Target, a transcriptional regulator from Alphaproteobacteria (possibly a single domain of it): MTTVSTICDTLGRRAIADRVGVGLTTVSNAATSNCFPAKWYILIKAMCDEEGIECPMYLFSFVASSPVNRQQCEAVPSSEDAA

Starting binder, a nanobody (VHH) of 126 residues: QVQLVESGGGLVQAGGSLRLSCAVSGRTEEILLMGWFRQAPGKEREFVAGILSLPGATYVADSAKGRFTISRDNAKNSVYLQMDSLKPEDTALYYCAAESNAASDYFDRIEDYDYWGQGTQVTVSS

Structure prediction before any mutation:
Amino acid sequence: MTTVSTICDTLGRRAIADRVGVGLTTVSNAATSNCFPAKWYILIKAMCDEEGIECPMYLFSFVASSPVNRQQCEAVPSSEDAA
Amino acid sequence: QVQLVESGGGLVQAGGSLRLSCAVSGRTEEILLMGWFRQAPGKEREFVAGILSLPGATYVADSAKGRFTISRDNAKNSVYLQMDSLKPEDTALYYCAAESNAASDYFDRIEDYDYWGQGTQVTVSS
């Protein structure tokens, strides 16, 4: 079963951090929560395609309020949530 | 390097509709997120809607939810804001914006957007 952790193990957390432009801690946090930020999708998908591995969309926080599989990923906060 | 030009603004009566267009040119492959912002007289610029370059997921501010729809036409390098059920409080200068930086988790912060158009005026009369 593909998870954020399995993608991180295959691609390398340092490689992801460099490609996305974030620190290793930020990548580790995504793996711990089993949820990549939505903005990373175009970048992570490209890395997955290069390695020939699956990049399921449900591992990304695209949906603010969708009920299904919430344990896998939650919506990215907006300014209304963060402000 | 990325250029954004808005069009489609104008004067419309309350309850009416407008479609804004944002023509995108230059190094568009760097864009992760496109957004529409607006600024009414005497107020701060605020987020209206956004769309990810891939997979095209959209986000709409609560004030516009159910009334405004953001979409993209990759063949025309354009982003659209369909505005329905317009209210006088929607009167504002509308800006198209683009973000190429993945470091922020927010979709709706002005400071995260790297590129801006000059804006197109929308005026909704009662």

The site was a largely helical patch of the target, centered on the stretch from Pro37 to Lys45 and taking in Val20, Val22, Met57 and Phe62. Positions here are counted straight along each chain, with no antibody numbering scheme. All structures were computed, and every effect reported below comes from a model's assessment of the interface, not from an experiment.

At the start, the binder's CDR2 loop laid Leu52, Leu54, Pro55 and Ala57 against a mostly hydrophobic surface that included target Ala38, Tyr41, Ile42, Met57 and Phe62. CDR3 gathered around target Lys39, with a salt bridge from Glu99, packing from Phe107 and hydrogen bonds from the backbone of Ser104 and Tyr106. The backbone of binder Ala102 bonded to target Trp40, while binder Asp62 and Asp108 reached the target's C-terminal tail. Each mutant was made from, and compared with, the best design so far, called the baseline.

The edit p.Asp105Phe, in CDR3, was predicted to impair binding. The aspartate had only grazed target Pro37, Lys39, Val76 and Pro77, and with phenylalanine in its place the model could not position the binder reliably. A small, charged residue may suit this spot near a lysine better than a bulky ring, though there was no trustworthy structure to check that against.

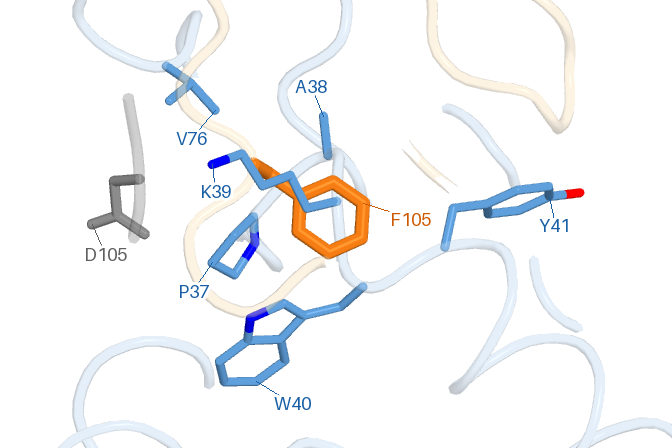
The p.Asp105Phe mutant laid onto the baseline's pose near target Pro37, Lys39 and Val76, with the old side chain in gray, the new one in orange and target residues in blue. Each close-up shows one of several predicted models, with close polar atoms joined by dashes; the discussion ignores those that don't recur across predictions.

With p.Leu33Arg + p.Leu54Met, predicted affinity was far lower. Leu33 in CDR1 had lightly brushed target Lys39, and Leu54 in CDR2 had rested against target Tyr41 and Ile42. The mutant gave no dependable binding geometry. Arginine would bring a positive charge close to the lysine, and methionine would make a hydrophobic contact more flexible, but their effects could not be separated.

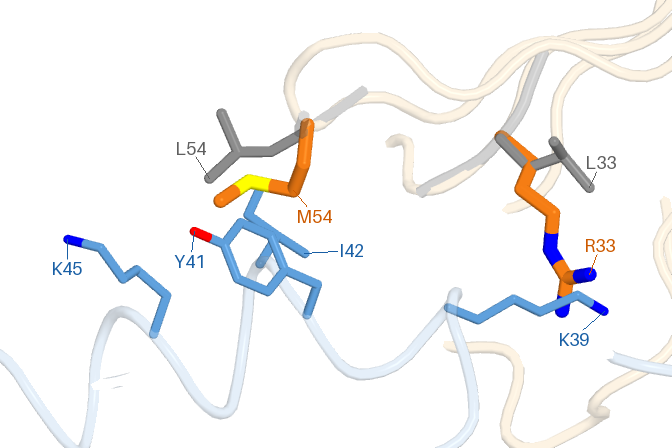
The p.Leu33Arg + p.Leu54Met mutant laid onto the baseline's pose, with target Lys39, Tyr41, Ile42 and Lys45.

The calculation strongly disfavored p.Ala102Tyr. This CDR3 alanine had hydrogen-bonded to target Trp40 through its backbone, and the tyrosine version had no convincing placement on the target. A main-chain bond requires the loop to come close, which may leave little room for a large side chain.

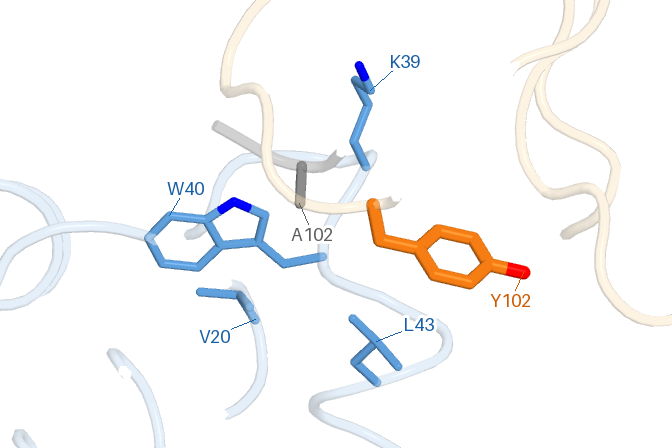
The p.Ala102Tyr edit beside target Val20, Lys39, Trp40 and Leu43.

Next door, p.Asn101Ser was predicted to improve binding, and the mutant became the baseline. Both asparagine and serine made only glancing contact with target Lys39, so the direct contacts did not explain the gain. The binder did settle into a different position, and the shorter polar side chain may have let CDR3 sit more comfortably.

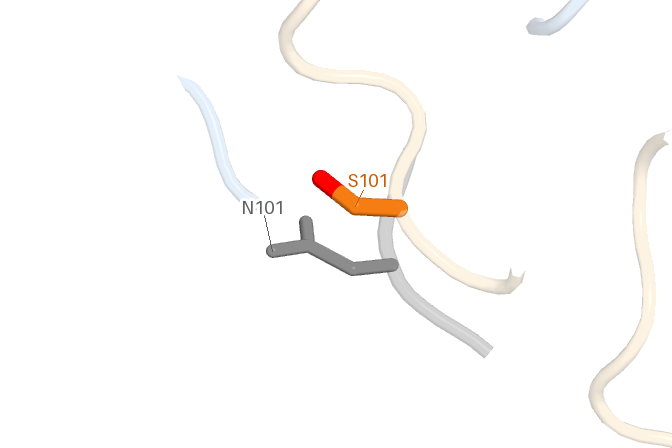
The p.Asn101Ser edit, with no target residue near enough to be drawn.

Predicted affinity fell with p.Leu54Glu. Glutamate still lay against target Tyr41 and Ile42, as leucine had, while the binder moved and its Leu32 met target Leu43. A carboxylate is costly to pull out of water and press onto an aromatic ring and a hydrocarbon side chain, which probably outweighed the added contact.

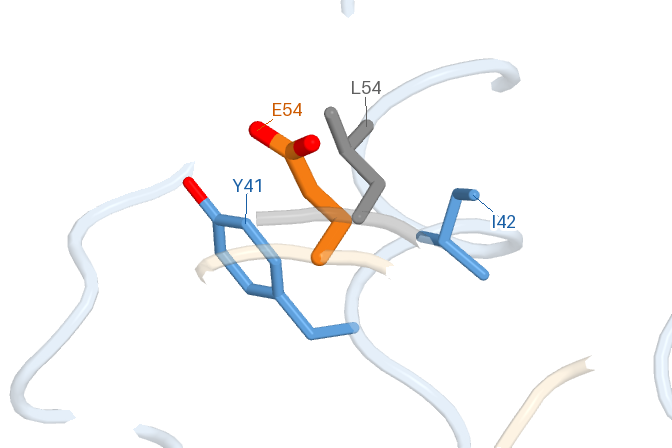
The p.Leu54Glu edit next to target Tyr41 and Ile42.

The pair p.Glu30Ile + p.Ala57Val was favored by the calculation, and both edits were carried forward. Position 30 in CDR1 had no consistent contact with the target before or after. In CDR2, valine took over alanine's place against target Phe62, and binder Leu32 came to rest on target Leu43. Valine offers the ring more nonpolar surface, and isoleucine removes a charge from the loop carrying Leu32. Either could have helped, and neither was tried alone.

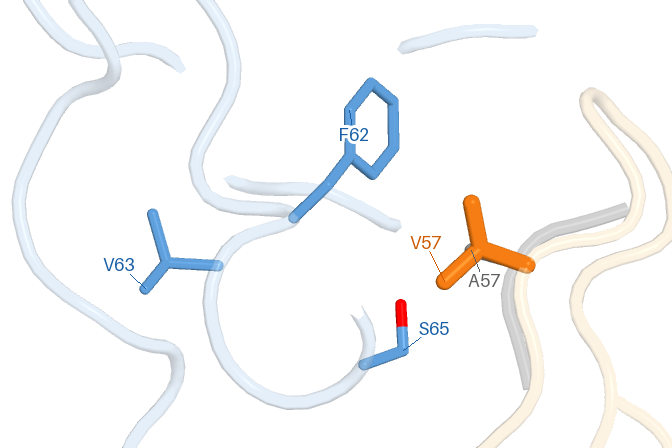
The p.Ala57Val edit with target Phe62, Val63 and Ser65.

For p.Ser104Gly, the prediction was weaker binding. The backbone hydrogen bond from this CDR3 position to target Lys39 survived, and binder Tyr106 even picked up a contact with target Ala82 in the tail. The contacts therefore offered no clear cause. Glycine makes a backbone more flexible, so the loop may have been less ready to hold its bound shape.

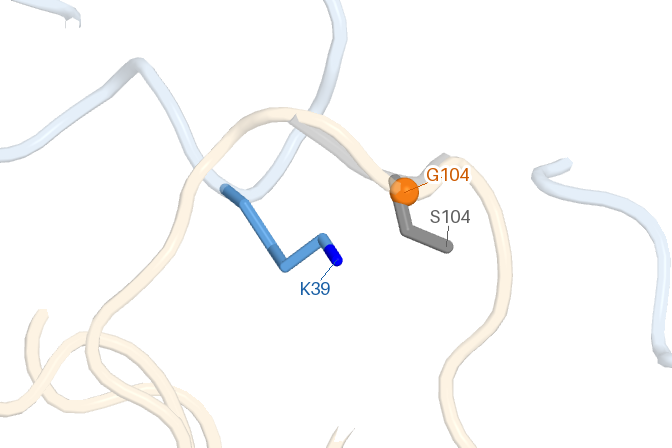
The p.Ser104Gly edit beside target Lys39.

The calculation disfavored p.Asp108Leu. By this stage the CDR3 aspartate had no lasting contact with the target, whereas leucine reached target Ser65. The binder shifted, bringing its Asp105 and Tyr106 against target Arg70, with a salt bridge from Asp105. These additions lay outside the main patch and brought no net benefit, a reminder that a busier interface need not be a better one.

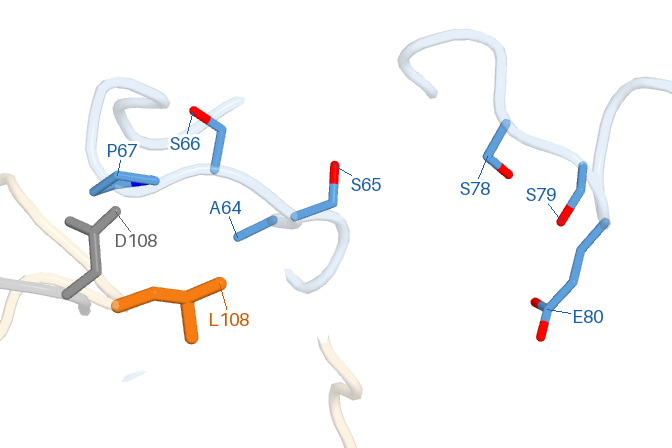
The p.Asp108Leu edit near target Ala64 to Pro67 and Ser78 to Glu80.

Combining p.Ala102Leu + p.Phe107Ile in CDR3 was predicted to impair binding severely. Leucine pressed against target Val20, Lys39 and Trp40, but the backbone hydrogen bond that alanine had made to Trp40 was gone. Isoleucine touched target Lys39, where Phe107 had no stable contact in this baseline, and binder Tyr106 reached target Ala82. Blame could not be assigned to one edit, although the result agreed with the tyrosine mutant in suggesting that bulk at 102 displaces the backbone.

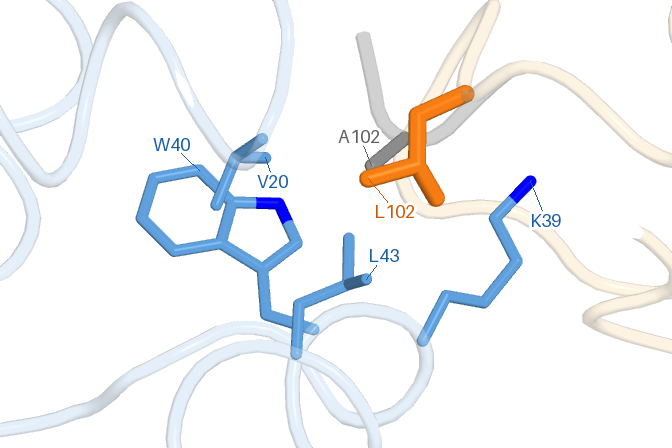
The p.Ala102Leu edit among target Val20, Lys39, Trp40 and Leu43.

Predicted affinity dropped steeply for p.Leu54Lys + p.Asp105Tyr. Leu54 had covered target Tyr41 and Ile42, and Asp105 had skimmed target Pro37 and Lys39. With both replaced, the model found no arrangement it could trust. Each edit echoed an earlier unfavorable one, a charge at 54 and an aromatic ring at 105, so both may have contributed.

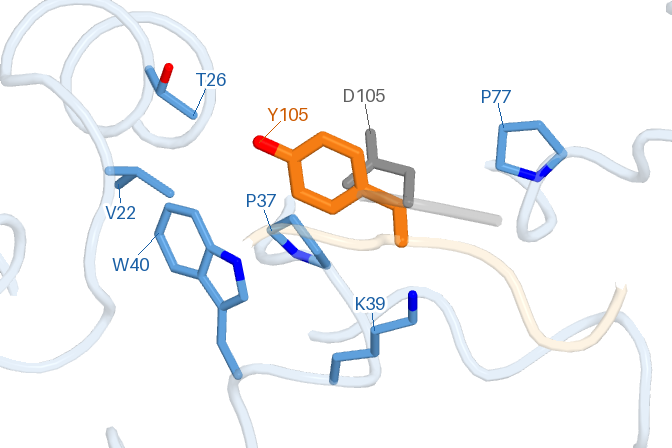
The p.Asp105Tyr edit laid onto the baseline's pose, near target Pro37, Lys39 and Trp40.

In CDR2, p.Ser53Val was predicted to improve binding and joined the baseline. Valine, like serine, made only marginal contact with target Ile42. The gains appeared elsewhere: binder Ile30 now nestled against target Ile42 and Leu43, and binder Phe107 against target Ala38. A beta-branched residue between Leu52 and Leu54 may have steadied the loop and helped its neighbors seat. Notably, Ile30 had made no steady contact when it was introduced and found its partners only now.

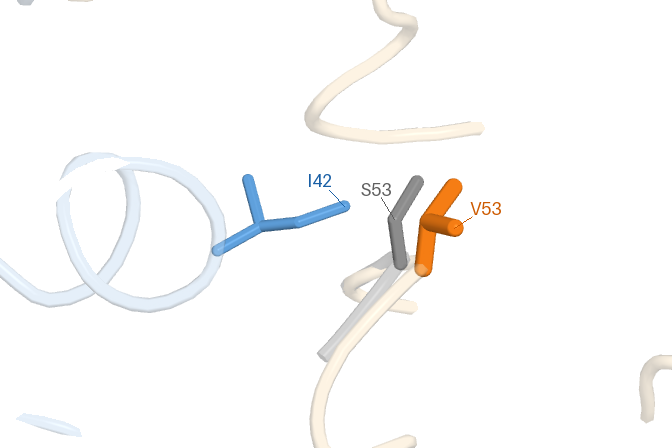
The p.Ser53Val edit near target Ile42, with the previous binder laid onto the new pose.

The double edit p.Ser101Gly + p.Phe107Val lowered predicted affinity. Ser101 had been just within reach of target Lys39, and Phe107 had leaned on target Ala38 and Lys39. Neither replacement kept a regular contact. A looser CDR3 backbone, the loss of the ring or the two together could have been responsible.

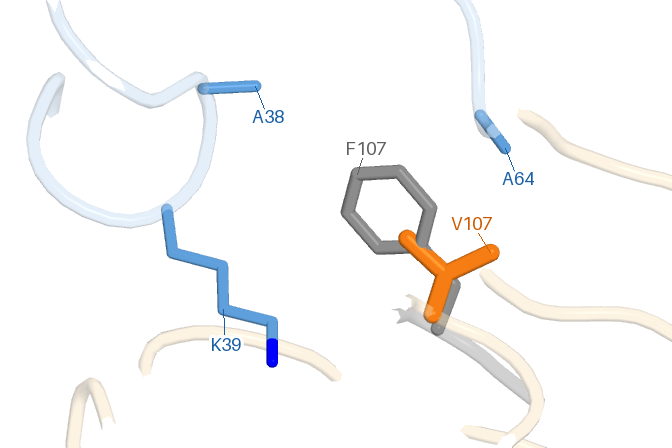
The p.Phe107Val edit with target Ala38, Lys39 and Ala64.

The calculation also disfavored p.Tyr59Asn. In the baseline, this CDR2 tyrosine hydrogen-bonded to the backbone of target Phe62. Asparagine lay against target Val63 instead, and binder Phe107 lost its contact with target Lys39. Asparagine can form hydrogen bonds too, but it has neither tyrosine's reach nor its broad ring, and may have filled this edge of the interface less well.

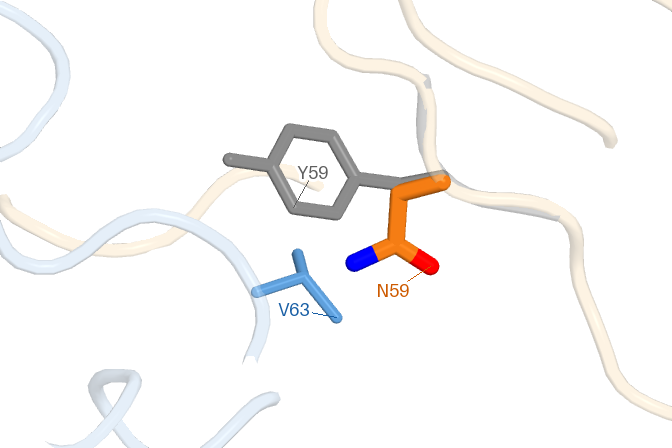
The p.Tyr59Asn edit beside target Val63, with the previous binder laid onto the new pose.

With p.Tyr106Ser, predicted affinity was about the same, and the baseline was kept. The hydrogen bond from this CDR3 position to target Lys39 came from the backbone, so serine could make it too. Elsewhere, binder Tyr59 traded its bond to target Phe62 for contact with Val63, Ile30 left target Leu43, and Phe107 left target Ala38. The ring at 106 appeared dispensable, and those surrounding contacts could evidently vary at little net cost.

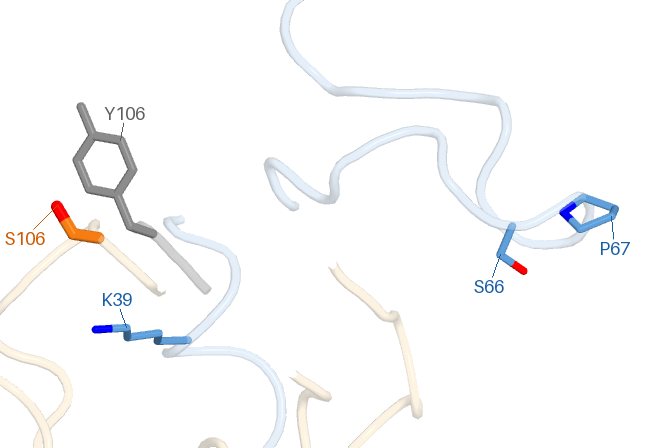
The p.Tyr106Ser edit with target Lys39, Ser66 and Pro67.

The calculation was largely indifferent to p.Phe107Thr, which was not adopted. Threonine gave up the ring's contacts with target Ala38 and Lys39, the binder moved, and its Tyr59 again lost the bond to target Phe62. Phe107 thus seemed less important than its contacts implied. That cast some suspicion on the partner edits at 101 and 102 in the earlier pairs, though threonine is an imperfect stand-in for valine or isoleucine.

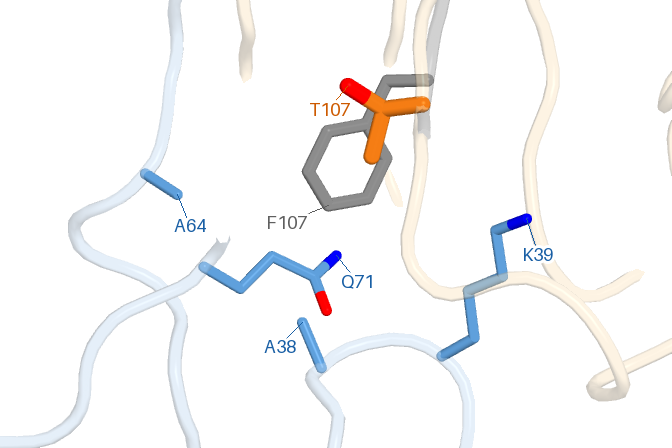
The p.Phe107Thr edit near target Ala38, Lys39, Ala64 and Gln71.

A large loss of binding was predicted for p.Leu54Ile + p.Ser104Gly. Isoleucine still met target Tyr41 and Ile42, and glycine kept the backbone bond to target Lys39. However, binder Ile30 came away from target Leu43, and Phe107 from target Ala38 and Lys39. The glycine edit alone had cost less on an earlier baseline, hinting that isoleucine added to the damage, perhaps because its branch sits closer to the backbone than leucine's.

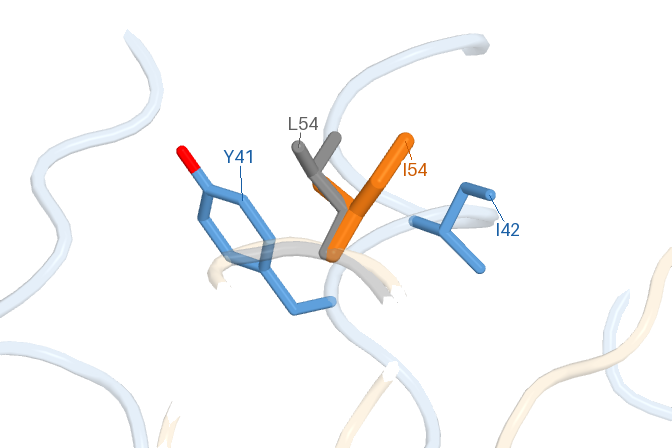
The p.Leu54Ile edit against target Tyr41 and Ile42, with the previous binder laid onto the new pose.

Predicted affinity was lower with p.Leu52Phe. The ring touched the same target residues as the CDR2 leucine, Ala38, Lys39 and Phe62, but the binder was displaced. Its Tyr59 moved from target Phe62 to pack against Val63 and bond to that residue's backbone, while Phe107 lost target Ala38 and Lys39. Leucine probably filled this space already, so a larger side chain forced its surroundings to adjust.

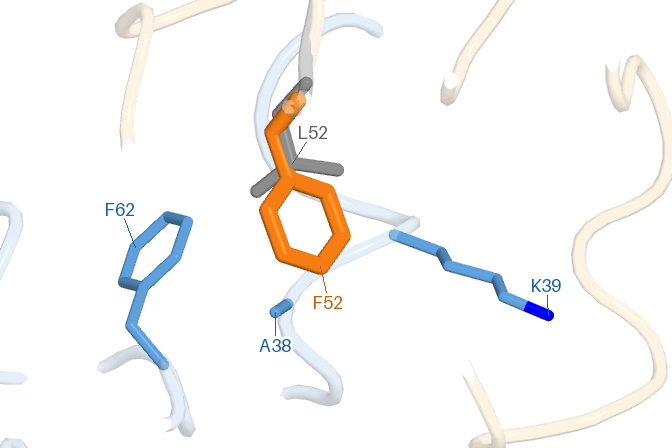
The p.Leu52Phe edit among target Ala38, Lys39 and Phe62.

The best design overall carried p.Glu30Ile + p.Ser53Val + p.Ala57Val + p.Asn101Ser. Its predicted affinity was far higher than that of the starting nanobody, although the modelled interface was only moderately certain.

Final binder: QVQLVESGGGLVQAGGSLRLSCAVSGRTEIILLMGWFRQAPGKEREFVAGILVLPGVTYVADSAKGRFTISRDNAKNSVYLQMDSLKPEDTALYYCAAESSAASDYFDRIEDYDYWGQGTQVTVSS

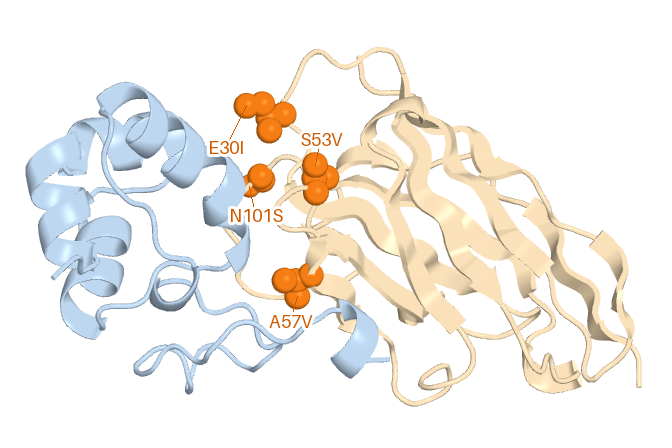
The whole final complex, with the target in pale blue, the binder in pale orange and the side chains that differ from the start as orange spheres.

For this target, the predictions favored a nonpolar face of medium-sized side chains. Binder Leu52 sat against target Ala38, Lys39 and Phe62, Leu54 against Tyr41 and Ile42, and Pro55 against Tyr41, Met57 and Phe62. Val57 also covered target Phe62, and Ile30 and Leu32 extended the face over target Leu43, though Ile30 and Val57 were favored only as a pair. Valine was preferred to serine at 53, and tyrosine to asparagine at 59.

Beside that face, the predictions favored a CDR3 able to bring its backbone close to target Lys39 and Trp40, with small residues at Ser101, Ala102 and Ser104 and an aspartate kept at 105. Binder Glu99 supplied the salt bridge to Lys39, though it was never varied. Positions 106 and 107 were more forgiving, each accepting a small polar residue when changed alone. The changes to avoid, by these calculations, were bulk at 102, aromatic rings at 52 or 105, charge at 54, glycine at 104 and leucine at 108.